# Replacements in an antibody Fv against human SUSD2

The starting design was an antibody Fv modelled against human Sushi domain-containing protein 2 (SUSD2). None of these binders was made or assayed; all structures and binding effects were computed.

Target sequence: RLASAFGDPHFVTFDGTNFTFNGRGEYVLLEAALTDLRVQARAQPGTMSNGTETRGTGLTAVAVQEGNSDVVEVRLANRTGGLEVLLNQEVLSFTEQSWMDLKGMFLSVAAGDRVSIMLASGAGLEVSVQGPFLSVSVLLPEKFLTHTHGLLGTLNNDPTDDFTLHSGRVLPPGTSPQELFLFGANWTVHNASSL

Starting design: VH: QVTLVESGGGVVQPGRSLRLSCAFSGFSLSTLGYEVGWIRQAPGKGLEWVAEIAYQDEKRYNPALKSRFTISRDNSKNTLYLQMNSLRAEDTAVYFCARGRWYVLSGWAFDIWGQGTTVTVSS VL: DIQMTQSPSFLSASVGDRVSITCKASQGISSYVAWYQQKPGKAPKLLIYDASTLQSGVPDRFSGSGSGTDFTLTISSLQPEDFATYYCQQLHSYPLTFGQGTKLEIK

In silico complex, binder last:
Amino acid sequence: RLASAFGDPHFVTFDGTNFTFNGRGEYVLLEAALTDLRVQARAQPGTMSNGTETRGTGLTAVAVQEGNSDVVEVRLANRTGGLEVLLNQEVLSFTEQSWMDLKGMFLSVAAGDRVSIMLASGAGLEVSVQGPFLSVSVLLPEKFLTHTHGLLGTLNNDPTDDFTLHSGRVLPPGTSPQELFLFGANWTVHNASSL
Amino acid sequence: QVTLVESGGGVVQPGRSLRLSCAFSGFSLSTLGYEVGWIRQAPGKGLEWVAEIAYQDEKRYNPALKSRFTISRDNSKNTLYLQMNSLRAEDTAVYFCARGRWYVLSGWAFDIWGQGTTVTVSS
Amino acid sequence: DIQMTQSPSFLSASVGDRVSITCKASQGISSYVAWYQQKPGKAPKLLIYDASTLQSGVPDRFSGSGSGTDFTLTISSLQPEDFATYYCQQLHSYPLTFGQGTKLEIK
């Protein structure tokens, strides 16, 4: 099942719910206890090619770890555009080969602006550049059914509970824009939990 | 019923300073998910965005004005300010304060405005 | 800076007419456009945000459309209280620029 986050930032949950949340900081996209899978993202204002700053925010980095795997971060490169990939906080080079077989995951890089990550569980991430921001897609195998939390929602074929807070409380269908902001802010990553 | 009341306008000479205030009622400036700012309108002219305070107290300015104007707020007084220095004749305008929502699609525009305060810069 | 160009600058129409006002951005701004109505001596009033979403309390004879660079405000059947000046504003990138305004006058 597929979920995504892209643009400013627009989210499509695993069950198909659409929303926008213009947070600034680090947020939980996905947690799944089944495999101890954690995906976090950083959101911040973008800089357009002409130097102007966007009013809205978008994703500029994403980090993933599953169980005791290596920690991989994919982020926008500062000066040249494109993507940087970090392994346990060290920048990787793909000049000699376009892939790496890491602890608990497999990475591949296409065209210097797309990164694919395959995790041991069968979960996958695809990260690409979209203007001043990242586009992130997450694909989960069926075994994750009923096992997900975070901004990408619950994977249970019921979009009415996709706005589940950290406490387990569910915001109802027709939630106001202000309550959607509280949902997004509820999934903030604090320094101690940052990947 | 949210209301915004501007004050501090008046007639001043070029080169002088003036501080505008905007008092909020029915709404706390510390409420998350909102932006507050200033828009001005010269006599017979259109609207011009001046500055805003975004969430987490991030300040943004019209580049033409940022060297002379400073936006600030005092949450304990529920008041937004605009400090205007080195005033020029072209700064003559009605100055409106306004509230906008920056979260989700519905919060991206200025949905509540004050009635404005008039600043006249003339010798 | 993103320039917002409104057309026409002046519009003369009768009660009951359907009118449209356009706004063109100098670069792509997605749907991040608001439309405001302003009557003489009054503060602007928000009509439309996010290009097409009607603000609470605004009559449904007002509608907005467009994305990217071209946006339209439409009033389906003019009422006497609709004669005012209308502004678009882009809210995509700083500074948050307005169009120059369209004055809608009774014919």

Numbering is sequential along each chain. Binder residues are marked VH or VL, and unprefixed residues belong to SUSD2.

The Fv sat around two target arginines, with VH E35 and VH E52 salt-bridged to R55 and VH E58 to R24. CDR-H3 lay against N22 and the helical residues P177, Q178 and F181, while CDR-L3 paired with the backbone of E53 and R55. Each round was compared with the reference, the best design up to that point.

## Round 1: VH Y103→F

This replacement removed the hydroxyl from a tyrosine resting against P177, Q178 and F181. Computed binding went down. The variant could not be placed reliably, so a role for the hydroxyl could only be inferred.

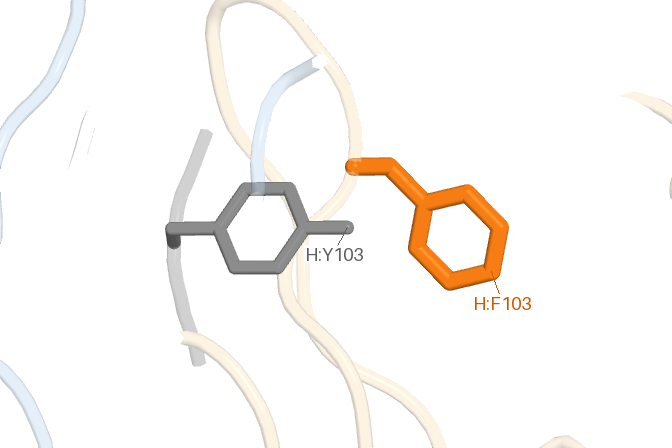
VH Y103→F, with the old binder overlaid on the new pose (old side chain gray, new orange); no target residue, otherwise blue, is near enough to draw. These views use one predicted model apiece and draw its polar contacts as dashes; the text follows the consensus of the predictions, so the two can differ.

## Round 2: VH G100→Y

A CDR-H3 glycine with no persistent target contact became tyrosine. Computed binding was essentially unchanged, and the reference was kept. The ring lay against R55, but VH E35 lost its salt bridge to that arginine, suggesting that gains and losses cancelled.

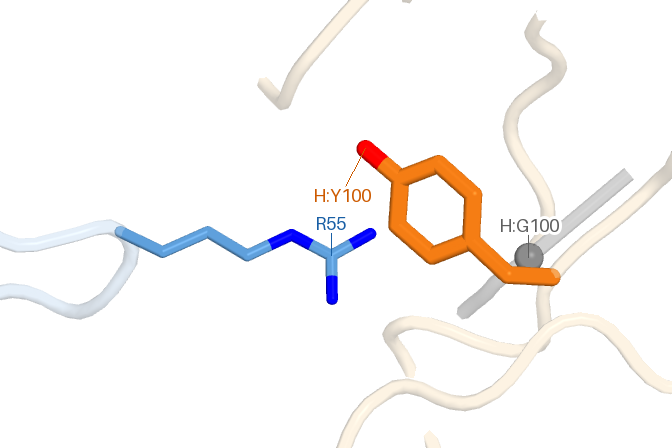
VH G100→Y with target R55.

## Round 3: VH G100→S

The same glycine was replaced by serine. The calculation showed no clear preference, so glycine stayed. Serine hydrogen-bonded to R55, a gain perhaps offset by VH Y103 losing contact with P177 and F181.

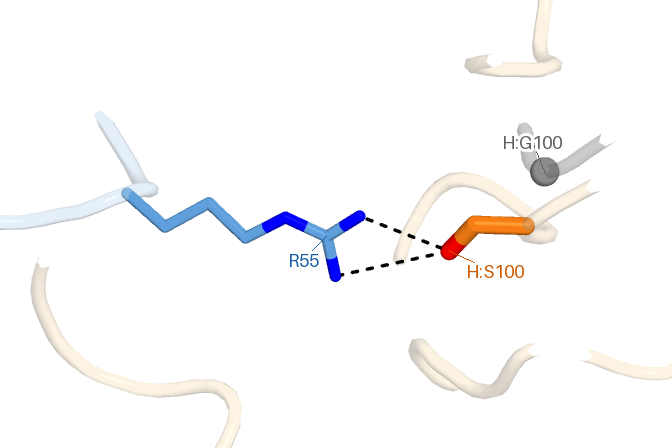
VH G100→S with target R55.

## Round 4: VH G100→D

Aspartate was next substituted for this glycine. The replacement was predicted to stabilize the complex and entered the reference. VH D100 formed a salt bridge with R55, and VH E35 gained one with R24. Since tyrosine and serine had also reached R55 without benefit, the negative charge probably made the difference.

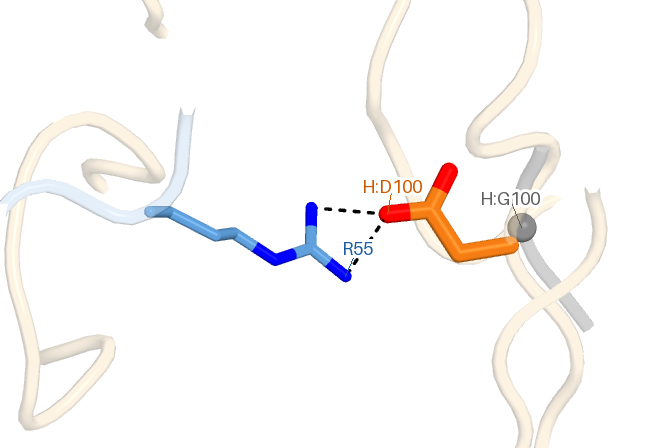
VH G100→D with target R55.

## Round 5: VL Y32→N

In CDR-L1, a tyrosine hydrogen-bonded to D8 became asparagine. The calculation disfavored the change. No dependable pose emerged to explain why, although the shorter amide may have lacked the reach or packing surface of the ring.

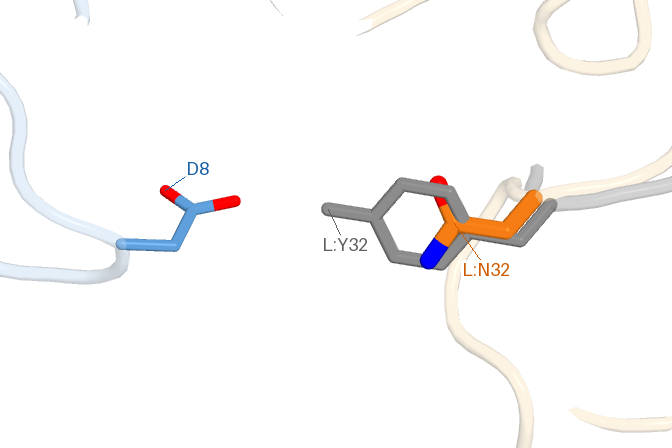
VL Y32→N with target D8.

## Round 6: VL H92→T

Threonine replaced a CDR-L3 histidine that touched M48 and shared a backbone hydrogen bond with R55. This was predicted to destabilize the complex. The new geometry was uncertain, but a β-branched side chain might have disturbed the backbone pairing.

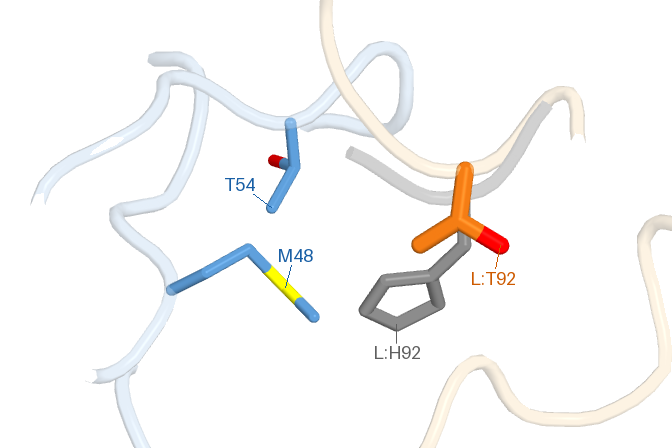
VL H92→T with target M48 and T54.

## Round 7: VH E35→D

The CDR-H1 glutamate bridging R24 and R55 was shortened by one methylene. Computed binding went up, and the variant became the reference. VH D35 kept only the R24 salt bridge. Hydrogen bonds appeared from VH Q56 to the R24 backbone and from the VL L91 backbone to R55, while that between VL Y32 and D8 disappeared. With VH D100 already at R55, a shorter acid may have relieved crowding of negative charge.

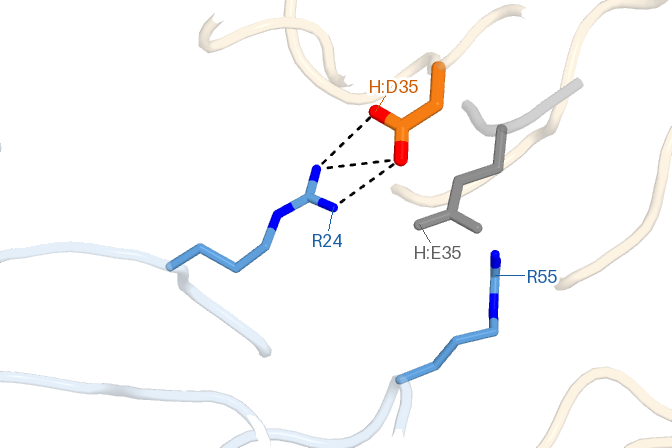
VH E35→D with target R24 and R55.

## Round 8: VH A54→F

A CDR-H2 alanine that only grazed R24 became phenylalanine. The variant was disfavored by the calculation. The ring found no lasting partner, and VH D35, VH Q56 and VH W102 lost contacts with R24. New CDR-H1 packing against P177 and Q178 apparently did not compensate.

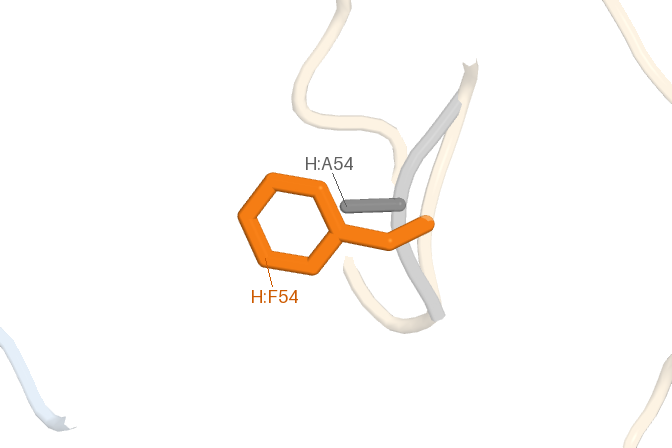
VH A54→F, with the old binder overlaid on the new pose and no target residue near enough to draw.

## Round 9: VH W102→A

This CDR-H3 tryptophan, which lay against R24, R55 and F181, was cut back to alanine. Computed binding went down sharply. No reliable pose was obtained; removing the indole probably emptied a central space between the arginines and the helix.

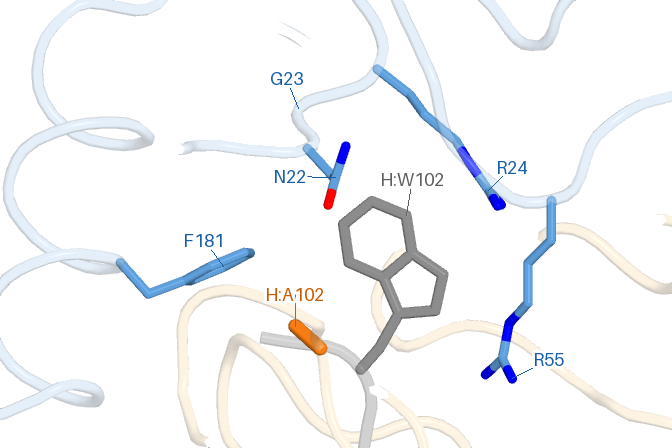
VH W102→A with target N22, G23, R24, R55 and F181.

## Round 10: VL Y94→E

Glutamate replaced a tyrosine that ran along E53, T54 and R55 and paired with the E53 backbone. The calculation strongly disfavored it. The binding mode was unresolved, but lost aromatic packing and repulsion from E53 were plausible causes.

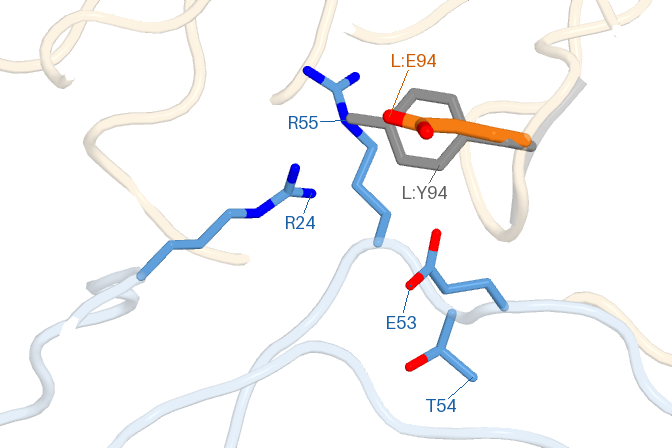
VL Y94→E with target R24, E53, T54 and R55.

## Round 11: VH A54→W

The alanine at the edge of R24 was changed to tryptophan. This was predicted to stabilize the complex greatly and was carried forward. The indole lay against R24, the VH R101 backbone hydrogen-bonded to R55, and VH W102 added contacts with N22 and T57. VH R60 also no longer sat near the like-charged R24. The larger, more electron-rich ring may have offered a cation–π interaction that phenylalanine had not achieved.

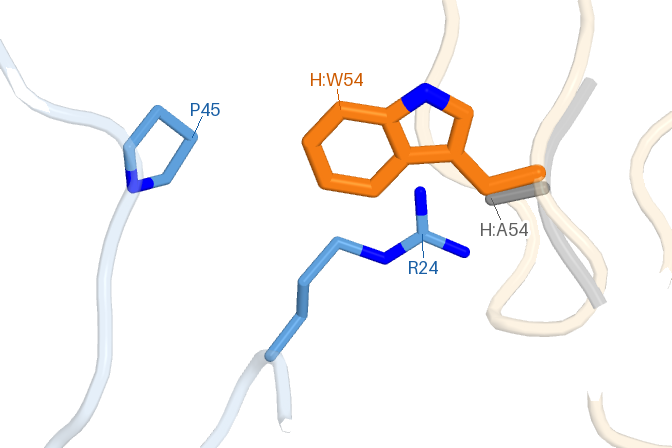
VH A54→W with target R24 and P45.

## Round 12: VL L96→W

A CDR-L3 leucine in marginal contact with R55 was enlarged to tryptophan. Computed binding dropped. The ring reached R55, but VH E52 lost its salt bridge there, suggesting that the added bulk disrupted the acidic pocket.

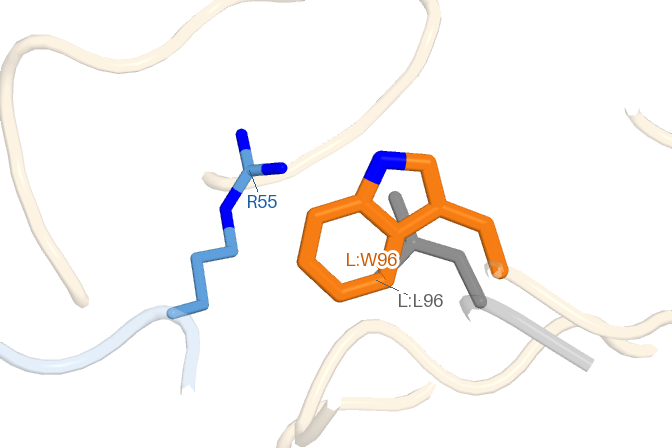
VL L96→W with target R55.

## Round 13: VH L105→N

Asparagine replaced a CDR-H3 leucine resting on D8 and N22. A less stable complex was predicted. The amide hydrogen-bonded to N22, but backbone bonds from VH R101 to R55 and VH W102 to N22 were lost. The polar contact seemingly did not repay these losses and the missing leucine packing.

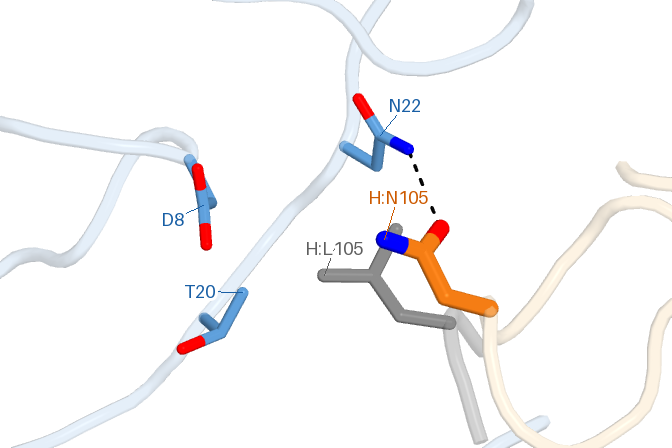
VH L105→N with target D8, T20 and N22.

## Round 14: VH W102→E

The tryptophan, now hydrogen-bonded to N22 and touching N22, R24, R55, T57 and F181, became glutamate. The replacement was predicted to destabilize the complex severely. Glutamate formed a salt bridge with R24 and still touched F181, so charge pairing appeared to be a poor substitute for the broad indole surface.

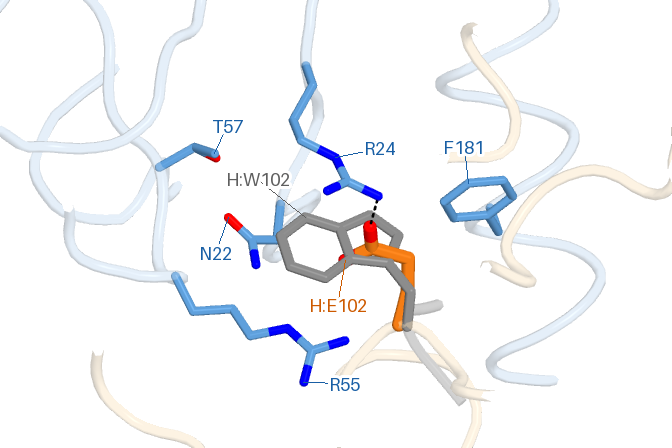
VH W102→E with target N22, R24, R55, T57 and F181.

## Final design: VH E35→D, VH A54→W and VH G100→D

The round 11 variant was the best overall, with a confidently modelled interface and computed binding far above that of the start.

Final design: VH: QVTLVESGGGVVQPGRSLRLSCAFSGFSLSTLGYDVGWIRQAPGKGLEWVAEIWYQDEKRYNPALKSRFTISRDNSKNTLYLQMNSLRAEDTAVYFCARDRWYVLSGWAFDIWGQGTTVTVSS VL: DIQMTQSPSFLSASVGDRVSITCKASQGISSYVAWYQQKPGKAPKLLIYDASTLQSGVPDRFSGSGSGTDFTLTISSLQPEDFATYYCQQLHSYPLTFGQGTKLEIK

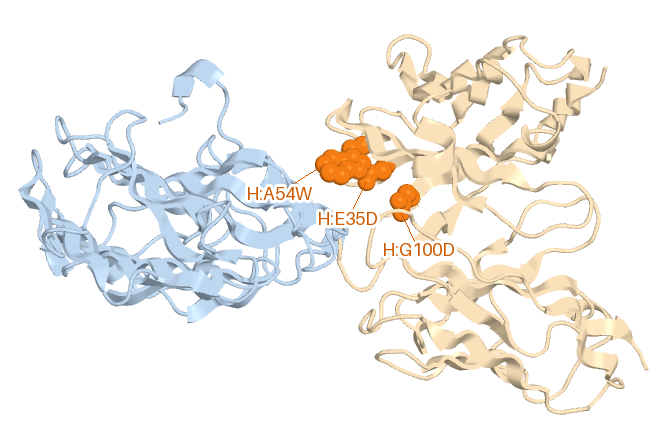
The final complex, with SUSD2 pale blue, the Fv pale orange and side chains differing from the start as orange spheres.

The predictions favored a binder that surrounded R24 and R55 with both acids and aromatic rings. R24 was best served by the short acid VH D35 and the indole of VH W54, and R55 by the acids VH E52 and VH D100. Tryptophan at VH 102 linked both arginines to F181, while tyrosine at VL 94 covered E53 and R55. Tyrosines at VH 103 and VL 32, leucine at VH 105 and histidine at VL 92 were each preferred to the one alternative tried.

The calculation argued most strongly against replacing VH W102 with a small or acidic residue, or VL Y94 with an acid. It also disfavored phenylalanine at VH 54 and added bulk at VL 96. A new contact alone was no guarantee of better predicted binding, because it often came at the expense of existing ones.